User: A phenylalanine sits on a helix of my target, a DUF882 domain-containing protein from Oscillospiraceae, possibly just one domain of it. I have a nanobody to use as a starting binder.

Target: MVREYSLKNNGNEKIRENFCVFEFACKDGSDKILIDSYLVYLLQKVRNHFGKPIHITSAYRNKEYNKKIGGASFSQHINGKAADIIVKNVLPEDVAIYLESLVENEGGIGLYPNFVHIDTRSKRARWQNFGKEESVKGFYEKEYLNPTDAISVLIKKGIISDGEKWYSGIWTDADFKWLLRKVGTYLNNI

Nanobody: QVQLQESGGGLVQAGGSLRVSCAASGRDAKSADFAWFRQAPGKEREFLAAMFVGDFKYYGDSVRGRFTISRDYAKNSVDLQLDGLRPEDTAVYYCAADEQASYSVDEFFFQYWGQGTQVTVSS

Predicted structure:
Amino acid sequence: MVREYSLKNNGNEKIRENFCVFEFACKDGSDKILIDSYLVYLLQKVRNHFGKPIHITSAYRNKEYNKKIGGASFSQHINGKAADIIVKNVLPEDVAIYLESLVENEGGIGLYPNFVHIDTRSKRARWQNFGKEESVKGFYEKEYLNPTDAISVLIKKGIISDGEKWYSGIWTDADFKWLLRKVGTYLNNI
Amino acid sequence: QVQLQESGGGLVQAGGSLRVSCAASGRDAKSADFAWFRQAPGKEREFLAAMFVGDFKYYGDSVRGRFTISRDYAKNSVDLQLDGLRPEDTAVYYCAADEQASYSVDEFFFQYWGQGTQVTVSS
């Protein structure tokens, strides 16, 4: 449910254990704030799951401010239904994966280089924006590859060669140690 | 871009008062959030109070009712009035600024910090 708040009169009011009204204020300092209580419920779940402070870089935006910063006319931020968040010491991708598990068939989740956008729209939307906005299927924890596909990736990346040896599955302790060094060296050098 | 300089620290007896000041300057100082933190030896830095854009004030639980944050636009300063001081209030007091004005109370989200001013409360 979206409610209207006053920064001056309600700014110190707690909506959930770790979230006060002032944290959702429009960045122009204006007094009116719209907040969807379901949005704050989701943010509290994220806070509890990671056990880390959440920084709200943007939440409610009035129409004037939204236009000033180049926001979309239909932005969920204008309706008090969106927040752009950073979870301290947690990668944005990990935040997006957790949010996906919470909202599944509804809401908007956008992955950005330094933050995650979450909104409470009814129609599901998933995207990423690392310079260009692209629709994605969703944010899911990756399962481990089977050994054959894992070897193929390593060969494609140039980390190992000799596919005949690796696909055979006949390898020694020395082969395993060598593989670890190749992978570690590659990751250290990127 | 914000520059900060604290002043007004010193020695005071328990039950006394002290005013610490933060002179703020730079291109982005008028649109930043400001906060006071403190750090006692061997302890983590603690949030005390914030002056957010829109003149909204917020206080940490440990200092609510005793400390008062204010802004002096003529002097470009953000001041913290420390009343009812106790020995456990002894610490270095830091002014901080968030030029993104993101309404945060977590030190991680403040980009600019002063050098700190020592407040010592004797028993």
């Amino acid at each position: 449910m979206v409610r209207e708040y006053s920064l001056k009169n309600n700014g110190n009011e707690k909506i959930r254990e770790n979230f006060c009204v002032f944290e959702f204020a429009c960045k122009d300092g204006s007094d009116k704030i719209l907040i969807d209580s379901y949005l704050v419920y989701l943010l509290q779940k994220v806070r509890n799951h990671f056990g880390k402070p959440i920084h709200i870089t943007s939440a409610y935006r009035n129409k004037e401010y939204n236009k000033k910063i180049g926001g979309a006319s239909f932005s969920q931020h204008i309706n008090g239904k969106a927040a752009d968040i950073i979870v301290k010491n947690v990668l944005p991708e990990d935040v997006a994966i957790y949010l996906e598990s919470l909202v599944e068939n509804e809401g908007g989740i956008g992955l950005y280089p330094n933050f995650v956008h979450i909104d409470t729209r009814s129609k599901r939307a998933r995207w990423q924006n690392f310079g260009k906005e692209e629709s994605v299927k969703g944010f899911y924890e990756k399962e481990y590859l089977n050994p054959t596909d894992a070897i193929s990736v390593l060969i494609k990346k140039g980390i190992i060669s000799d596919g005949e040896k690796w696909y055979s599955g006949i390898w020694t302790d020395a082969d395993f140690k060598w593989l670890l060094r190749k992978v570690g060296t590659y990751l250290n050098n990127i | 871009q914000v520059q900060l300089q604290e002043s007004g620290g010193g020695l005071v007896q328990a039950g006394g008062s002290l005013r610490v000041s933060c002179a703020a300057s730079g291109r982005d100082a008028k649109s930043a959030d400001f906060a006071w933190f403190r750090q006692a030896p061997g302890k983590e830095r603690e949030f005390l109070a914030a002056m957010f854009v829109g003149d909204f004030k917020y206080y940490g639980d440990s200092v609510r009712g005793r400390f008062t944050i204010s802004r002096d636009y003529a002097k470009n300063s953000v001041d913290l009035q420390l009343d009812g001081l106790r020995p456990e209030d002894t610490a270095v007091y830091y002014c901080a600024a968030d030029e993104q004005a993101s309404y945060s109370v977590d030190e991680f989200f403040f980009q600019y910090w002063g050098q700190g001013t020592q407040v010592t409360v004797s028993s």

Advisor: That residue is the target's Phe22, numbering each chain sequentially rather than by an antibody scheme. Every structure and effect here is predicted, and none comes from a binding measurement. Each variant changes the nanobody and is compared with the parent sequence, the best design up to that point.

User: How does Phe56Val look for binding?

Advisor: Poor; predicted binding deteriorates. Neither the starting nanobody nor this variant settles into a reliable pose, so contacts cannot explain why. The change trades an aromatic ring in CDR2 for a small branched side chain, which may leave less surface to bury. Phe56 stays.

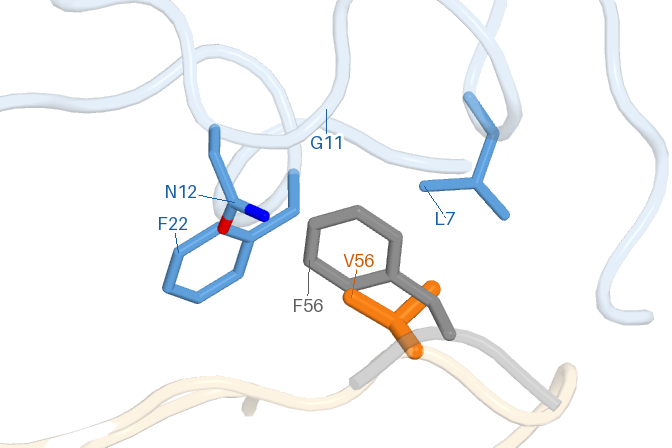
Phe56Val near the target's Leu7, Gly11, Asn12 and Phe22, with the old side chain gray, the new one orange and target residues blue. Each close-up shows one of several predicted models, with close polar atoms joined by dashes; only those that persist from model to model count as bonds in the text.

User: Briefly: Phe108Trp and binding?

Advisor: Essentially no predicted effect. The larger ring in CDR3 leaves the placement on the target just as uncertain, and the parent sequence keeps Phe108.

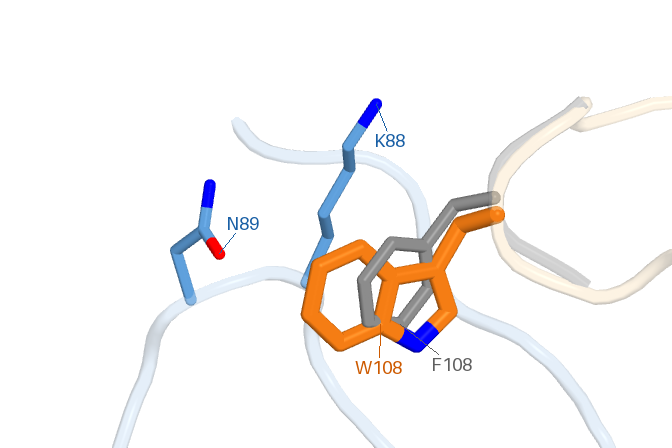
Phe108Trp with the target's Lys88 and Asn89.

User: Is the Ser104Gln variant an improvement over the parent sequence?

Advisor: No, it's a predicted step backward. Glutamine puts a longer polar side chain into CDR3, but without a dependable pose for either design, the cause is unclear. Ser104 remains.

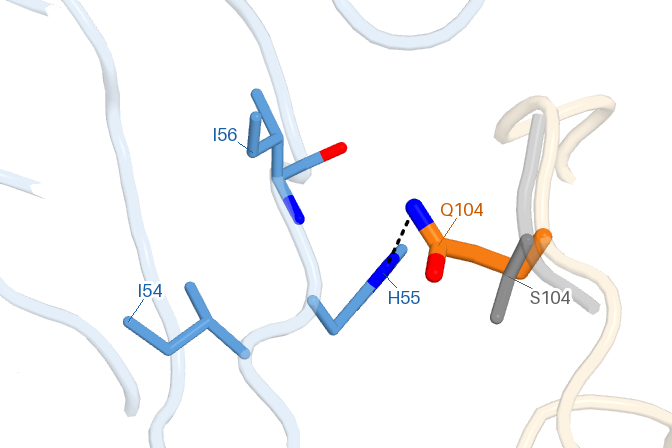
Ser104Gln with the target's Ile54, His55 and Ile56.

User: Should I prioritize Ala101Pro when choosing which binders to make?

Advisor: Yes; predicted binding rises. A credible pose now emerges, in which this CDR3 proline only grazes the target's Lys27. So light a contact hardly explains the gain. Proline restricts the backbone, and it may hold the loop in a shape that suits the site. Ala101Pro joins the parent sequence.

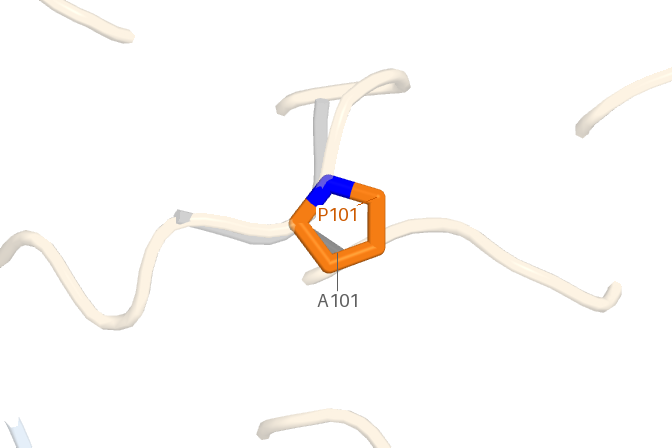
Ala101Pro, with no target residue near enough to draw.

User: How does Lys57Glu + Asp98Ile look?

Advisor: Promising: modelled binding improves. In CDR2, Lys57 brushes the target's Asn12, whereas Glu57 makes no lasting contact. Position 98 in CDR3 has no stable contact with either side chain. Elsewhere, the binder's Asp106 comes to rest against the target's Pro53. The benefit may be indirect, through charge or loop shape, and cannot be assigned to either change. Both carry forward.

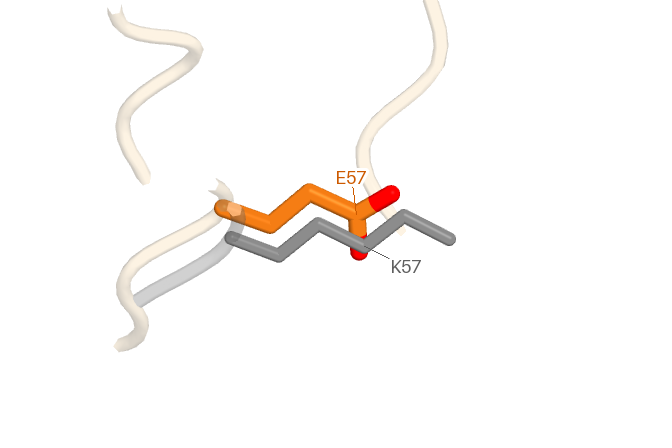
Lys57Glu, with no target residue within drawing range.

User: Briefly: Val53Leu + Gly54Phe and binding?

Advisor: The pair impairs it in the prediction. In CDR2, Val53 lies against the target's Gly29, and Leu53 loses that contact. Gly54 only skims Gly29, while Phe54 covers both Asp28 and Gly29. Meanwhile, the binder's Tyr103 loses its hydrogen bond to the target's Cys26 backbone. Extra bulk beside this target loop may displace the nanobody, though either change could be responsible. Neither is kept.

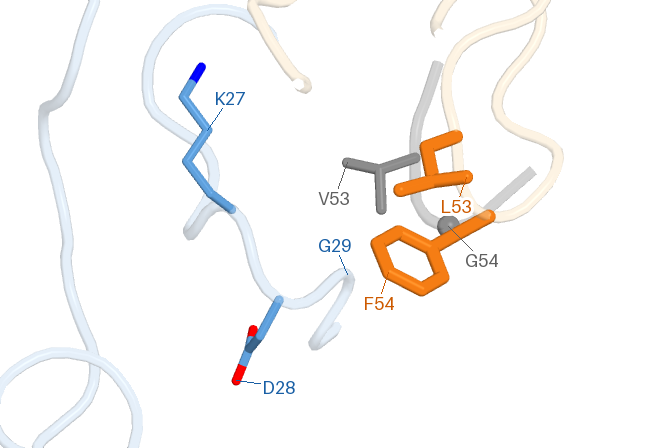
Val53Leu + Gly54Phe beside the target's Lys27, Asp28 and Gly29.

User: Does Phe52Tyr + Phe56Pro improve on the parent sequence?

Advisor: No, it's a large step backward in predicted binding. In the parent sequence, both CDR2 rings press on the target's Phe22, and the binder's Phe56 also reaches Leu7 and Gly11. The variant has no trustworthy pose. Tyrosine brings a hydroxyl to a largely nonpolar patch, while proline removes a ring's broad face and constrains the backbone. Either could spoil the fit, and both phenylalanines stay.

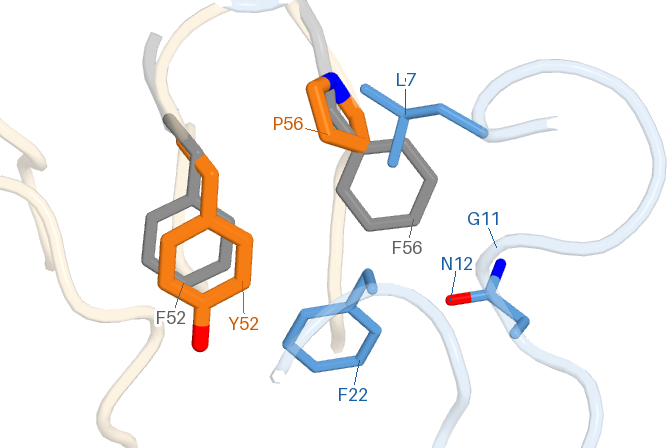
Phe52Tyr + Phe56Pro with the target's Leu7, Gly11, Asn12 and Phe22.

User: Should Phe56Ile + Tyr103Ala be a priority?

Advisor: No, deprioritize it; computed binding falls sharply. Besides Phe56 with its contacts to the target's Leu7, Gly11 and Phe22, this removes CDR3's Tyr103, which lies against the target's Phe22, Ala25 and Lys27 and hydrogen bonds to the Cys26 backbone. The pose becomes unreliable. Isoleucine and alanine are nonpolar, but probably cannot fill the space of two rings around Phe22. Their separate costs are unknown, and the parent sequence stands.

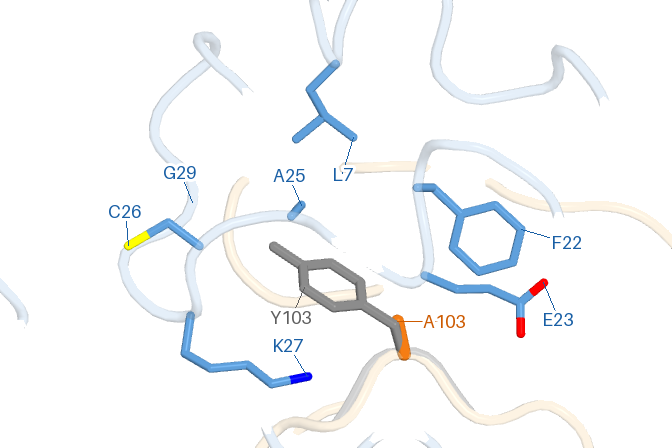
Tyr103Ala laid onto the parent sequence's pose, near the target's Phe22, Ala25, Cys26 and Lys27.

User: How does Pro101Leu + Asp106Tyr look for binding?

Advisor: Unremarkable, with predicted binding about unchanged. Leucine rests on the target's Lys27, as proline does in this comparison. Also in CDR3, Asp106 touches the target's Pro53 and forms a salt bridge with Lys88. Tyrosine gives up that charge pair but spreads across Pro53, Ile54 and His55. The binder also loses Val53's contact with Gly29 and Tyr103's hydrogen bond to Cys26. Gains and losses may cancel, and neither change is adopted.

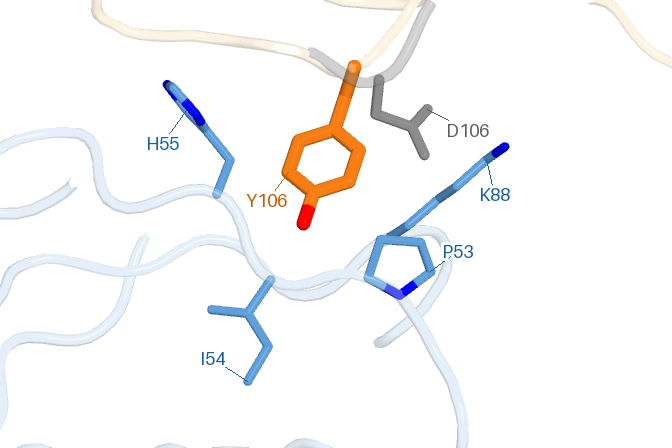
Asp106Tyr with the target's Pro53, Ile54, His55 and Lys88.

User: In brief, what does Tyr103Phe + Phe108Trp do to binding?

Advisor: It improves it, by prediction. Phe103 lacks the hydrogen bond to the target's Cys26, but keeps Phe22, Ala25 and Lys27 and adds Leu7. Trp108 leans on the target's Lys88, as Phe108 does. The binder's Val105 now meets Phe22, while Asp106 loses both its Pro53 contact and its salt bridge.

Closer nonpolar packing around Phe22 seems to outweigh the lost polar bonds. Phe108Trp alone makes no difference in the starting nanobody, but that design has no settled pose, so the credit here stays with the pair. Both enter the parent sequence.

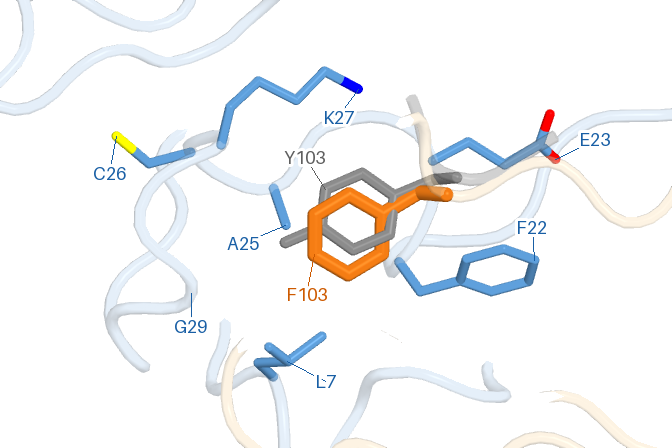
Tyr103Phe among the target's Leu7, Phe22, Ala25, Cys26 and Lys27.

User: Is Val53Met + Phe56Asp an improvement over that parent sequence?

Advisor: No, it's predicted to be far worse. Val53 sits on the target's Gly29 and Phe56 on Leu7, Gly11 and Phe22, but the variant has no convincing pose. Aspartate would put a charge against nonpolar groups, and methionine may be too long beside Gly29. Every variant replacing Phe56 fares worse, which suggests the ring matters, although only Phe56Val tests that position alone. Both changes are dropped.

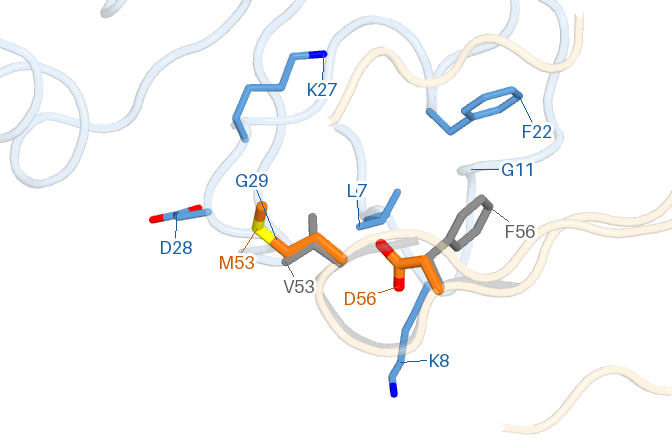
Val53Met + Phe56Asp laid onto the parent sequence's pose, with the target's Leu7, Gly11, Phe22 and Gly29.

User: Should I put Pro101Gln high on my list?

Advisor: No; expected binding falls. Glutamine, like proline, makes only glancing contact with the target's Lys27. The binder's Asp106 regains the target's Pro53 and Trp108 reaches Ile86, but Phe103 loses Leu7. A less constrained CDR3 may shift that ring from its best position. Pro101 stays.

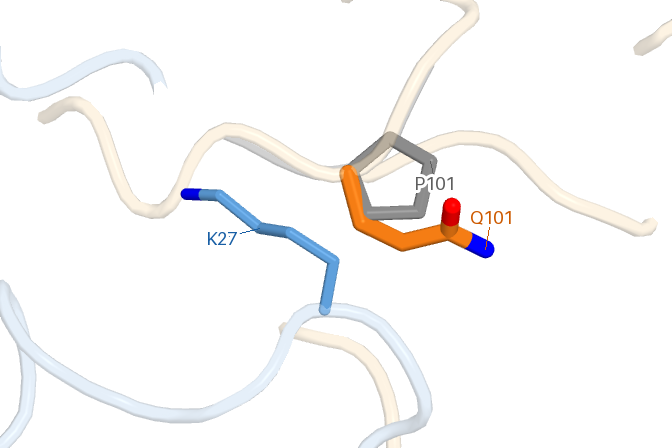
Pro101Gln next to the target's Lys27.

User: And how does Pro101Trp look?

Advisor: Poor; binding deteriorates in the model. Tryptophan touches much more than proline does, covering the target's Lys27, Asp28 and Gly29 and making a backbone hydrogen bond to Lys27. The binder's Tyr58 also gains the target's Cys20. However, Ser102 loses its own backbone hydrogen bond to Lys27, Val53 leaves Gly29, and Phe103 again loses Leu7. The new contacts appear to come at the expense of better ones, so proline is retained.

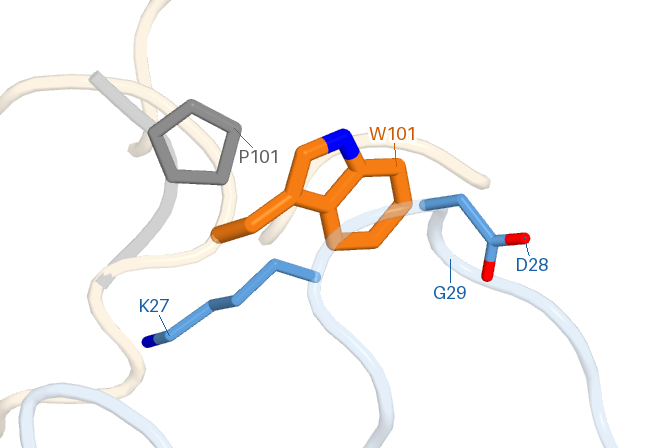
Pro101Trp with the target's Lys27, Asp28 and Gly29.

User: Briefly: Phe109Leu and binding?

Advisor: It improves predicted binding. Both side chains at this CDR3 position lie against His55, on a target strand, so the contacts alone don't explain the gain. Leucine may fit there more comfortably than a rigid ring. The change carries forward.

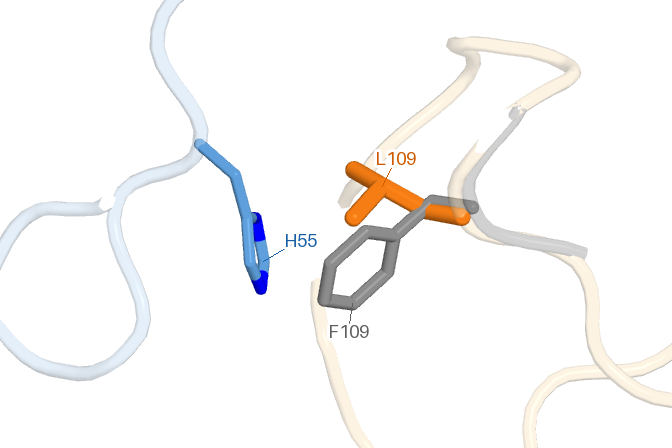
Phe109Leu beside the target's His55.

User: Is Lys30Ser + Asp33Glu an improvement over the parent sequence?

Advisor: Yes, a predicted improvement. Neither CDR1 position holds a steady contact with the target before or after, so the interface offers no direct explanation. Removing a positive charge and lengthening an acidic side chain might alter electrostatics or loop shape. The two changes are kept together.

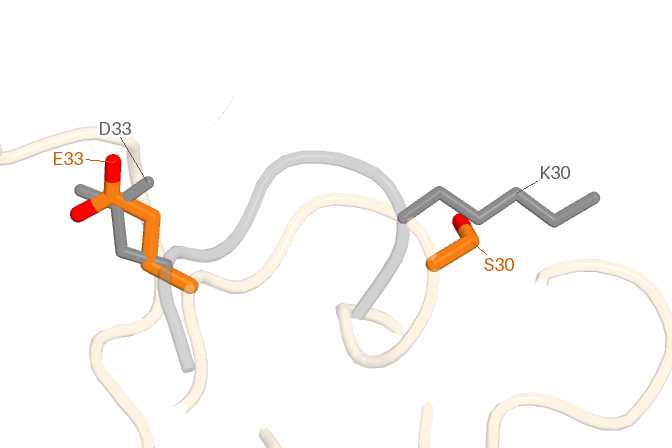
Lys30Ser + Asp33Glu, with no target residue close enough to show.

User: Which design comes out best overall?

Advisor: That last variant, which carries Lys30Ser + Asp33Glu + Lys57Glu + Asp98Ile + Ala101Pro + Tyr103Phe + Phe108Trp + Phe109Leu. Its predicted binding is far better than the starting nanobody's, and its interface is modelled with confidence.

Final sequence: QVQLQESGGGLVQAGGSLRVSCAASGRDASSAEFAWFRQAPGKEREFLAAMFVGDFEYYGDSVRGRFTISRDYAKNSVDLQLDGLRPEDTAVYYCAAIEQPSFSVDEWLFQYWGQGTQVTVSS

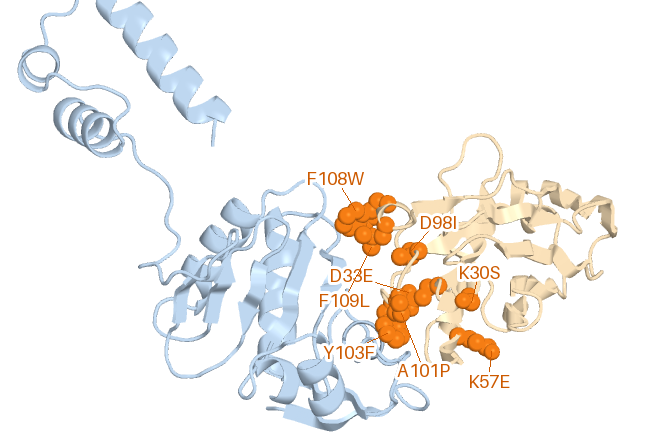
The final complex, with the target pale blue, the binder pale orange and side chains that differ from the start as orange spheres.

User: So what does this target want from a binder?

Advisor: The predictions favor a nonpolar, mostly aromatic cluster around the target's Phe22, supplied by the binder's Phe52, Phe56, Tyr58, Phe103 and Val105. Phe56 and Phe103 also share the target's Leu7. Along the target loop from Lys27 to Gly29, they favor a compact Val53 and Gly54, a backbone hydrogen bond from Ser102, and proline at 101, probably for loop shape. At a second patch, the binder's Trp108 covers the target's His55, Ile86 and Lys88, and leucine suits position 109 better than phenylalanine against His55.

The predictions argue against stripping rings from the Phe22 cluster, putting charge into it, or crowding the loop at Gly29, though much of that evidence comes from paired changes. The hydrogen bond to the target's Cys26 and the salt bridge to Lys88 appear dispensable, and extra contacts are best avoided when they disturb the packing around Leu7 and Phe22.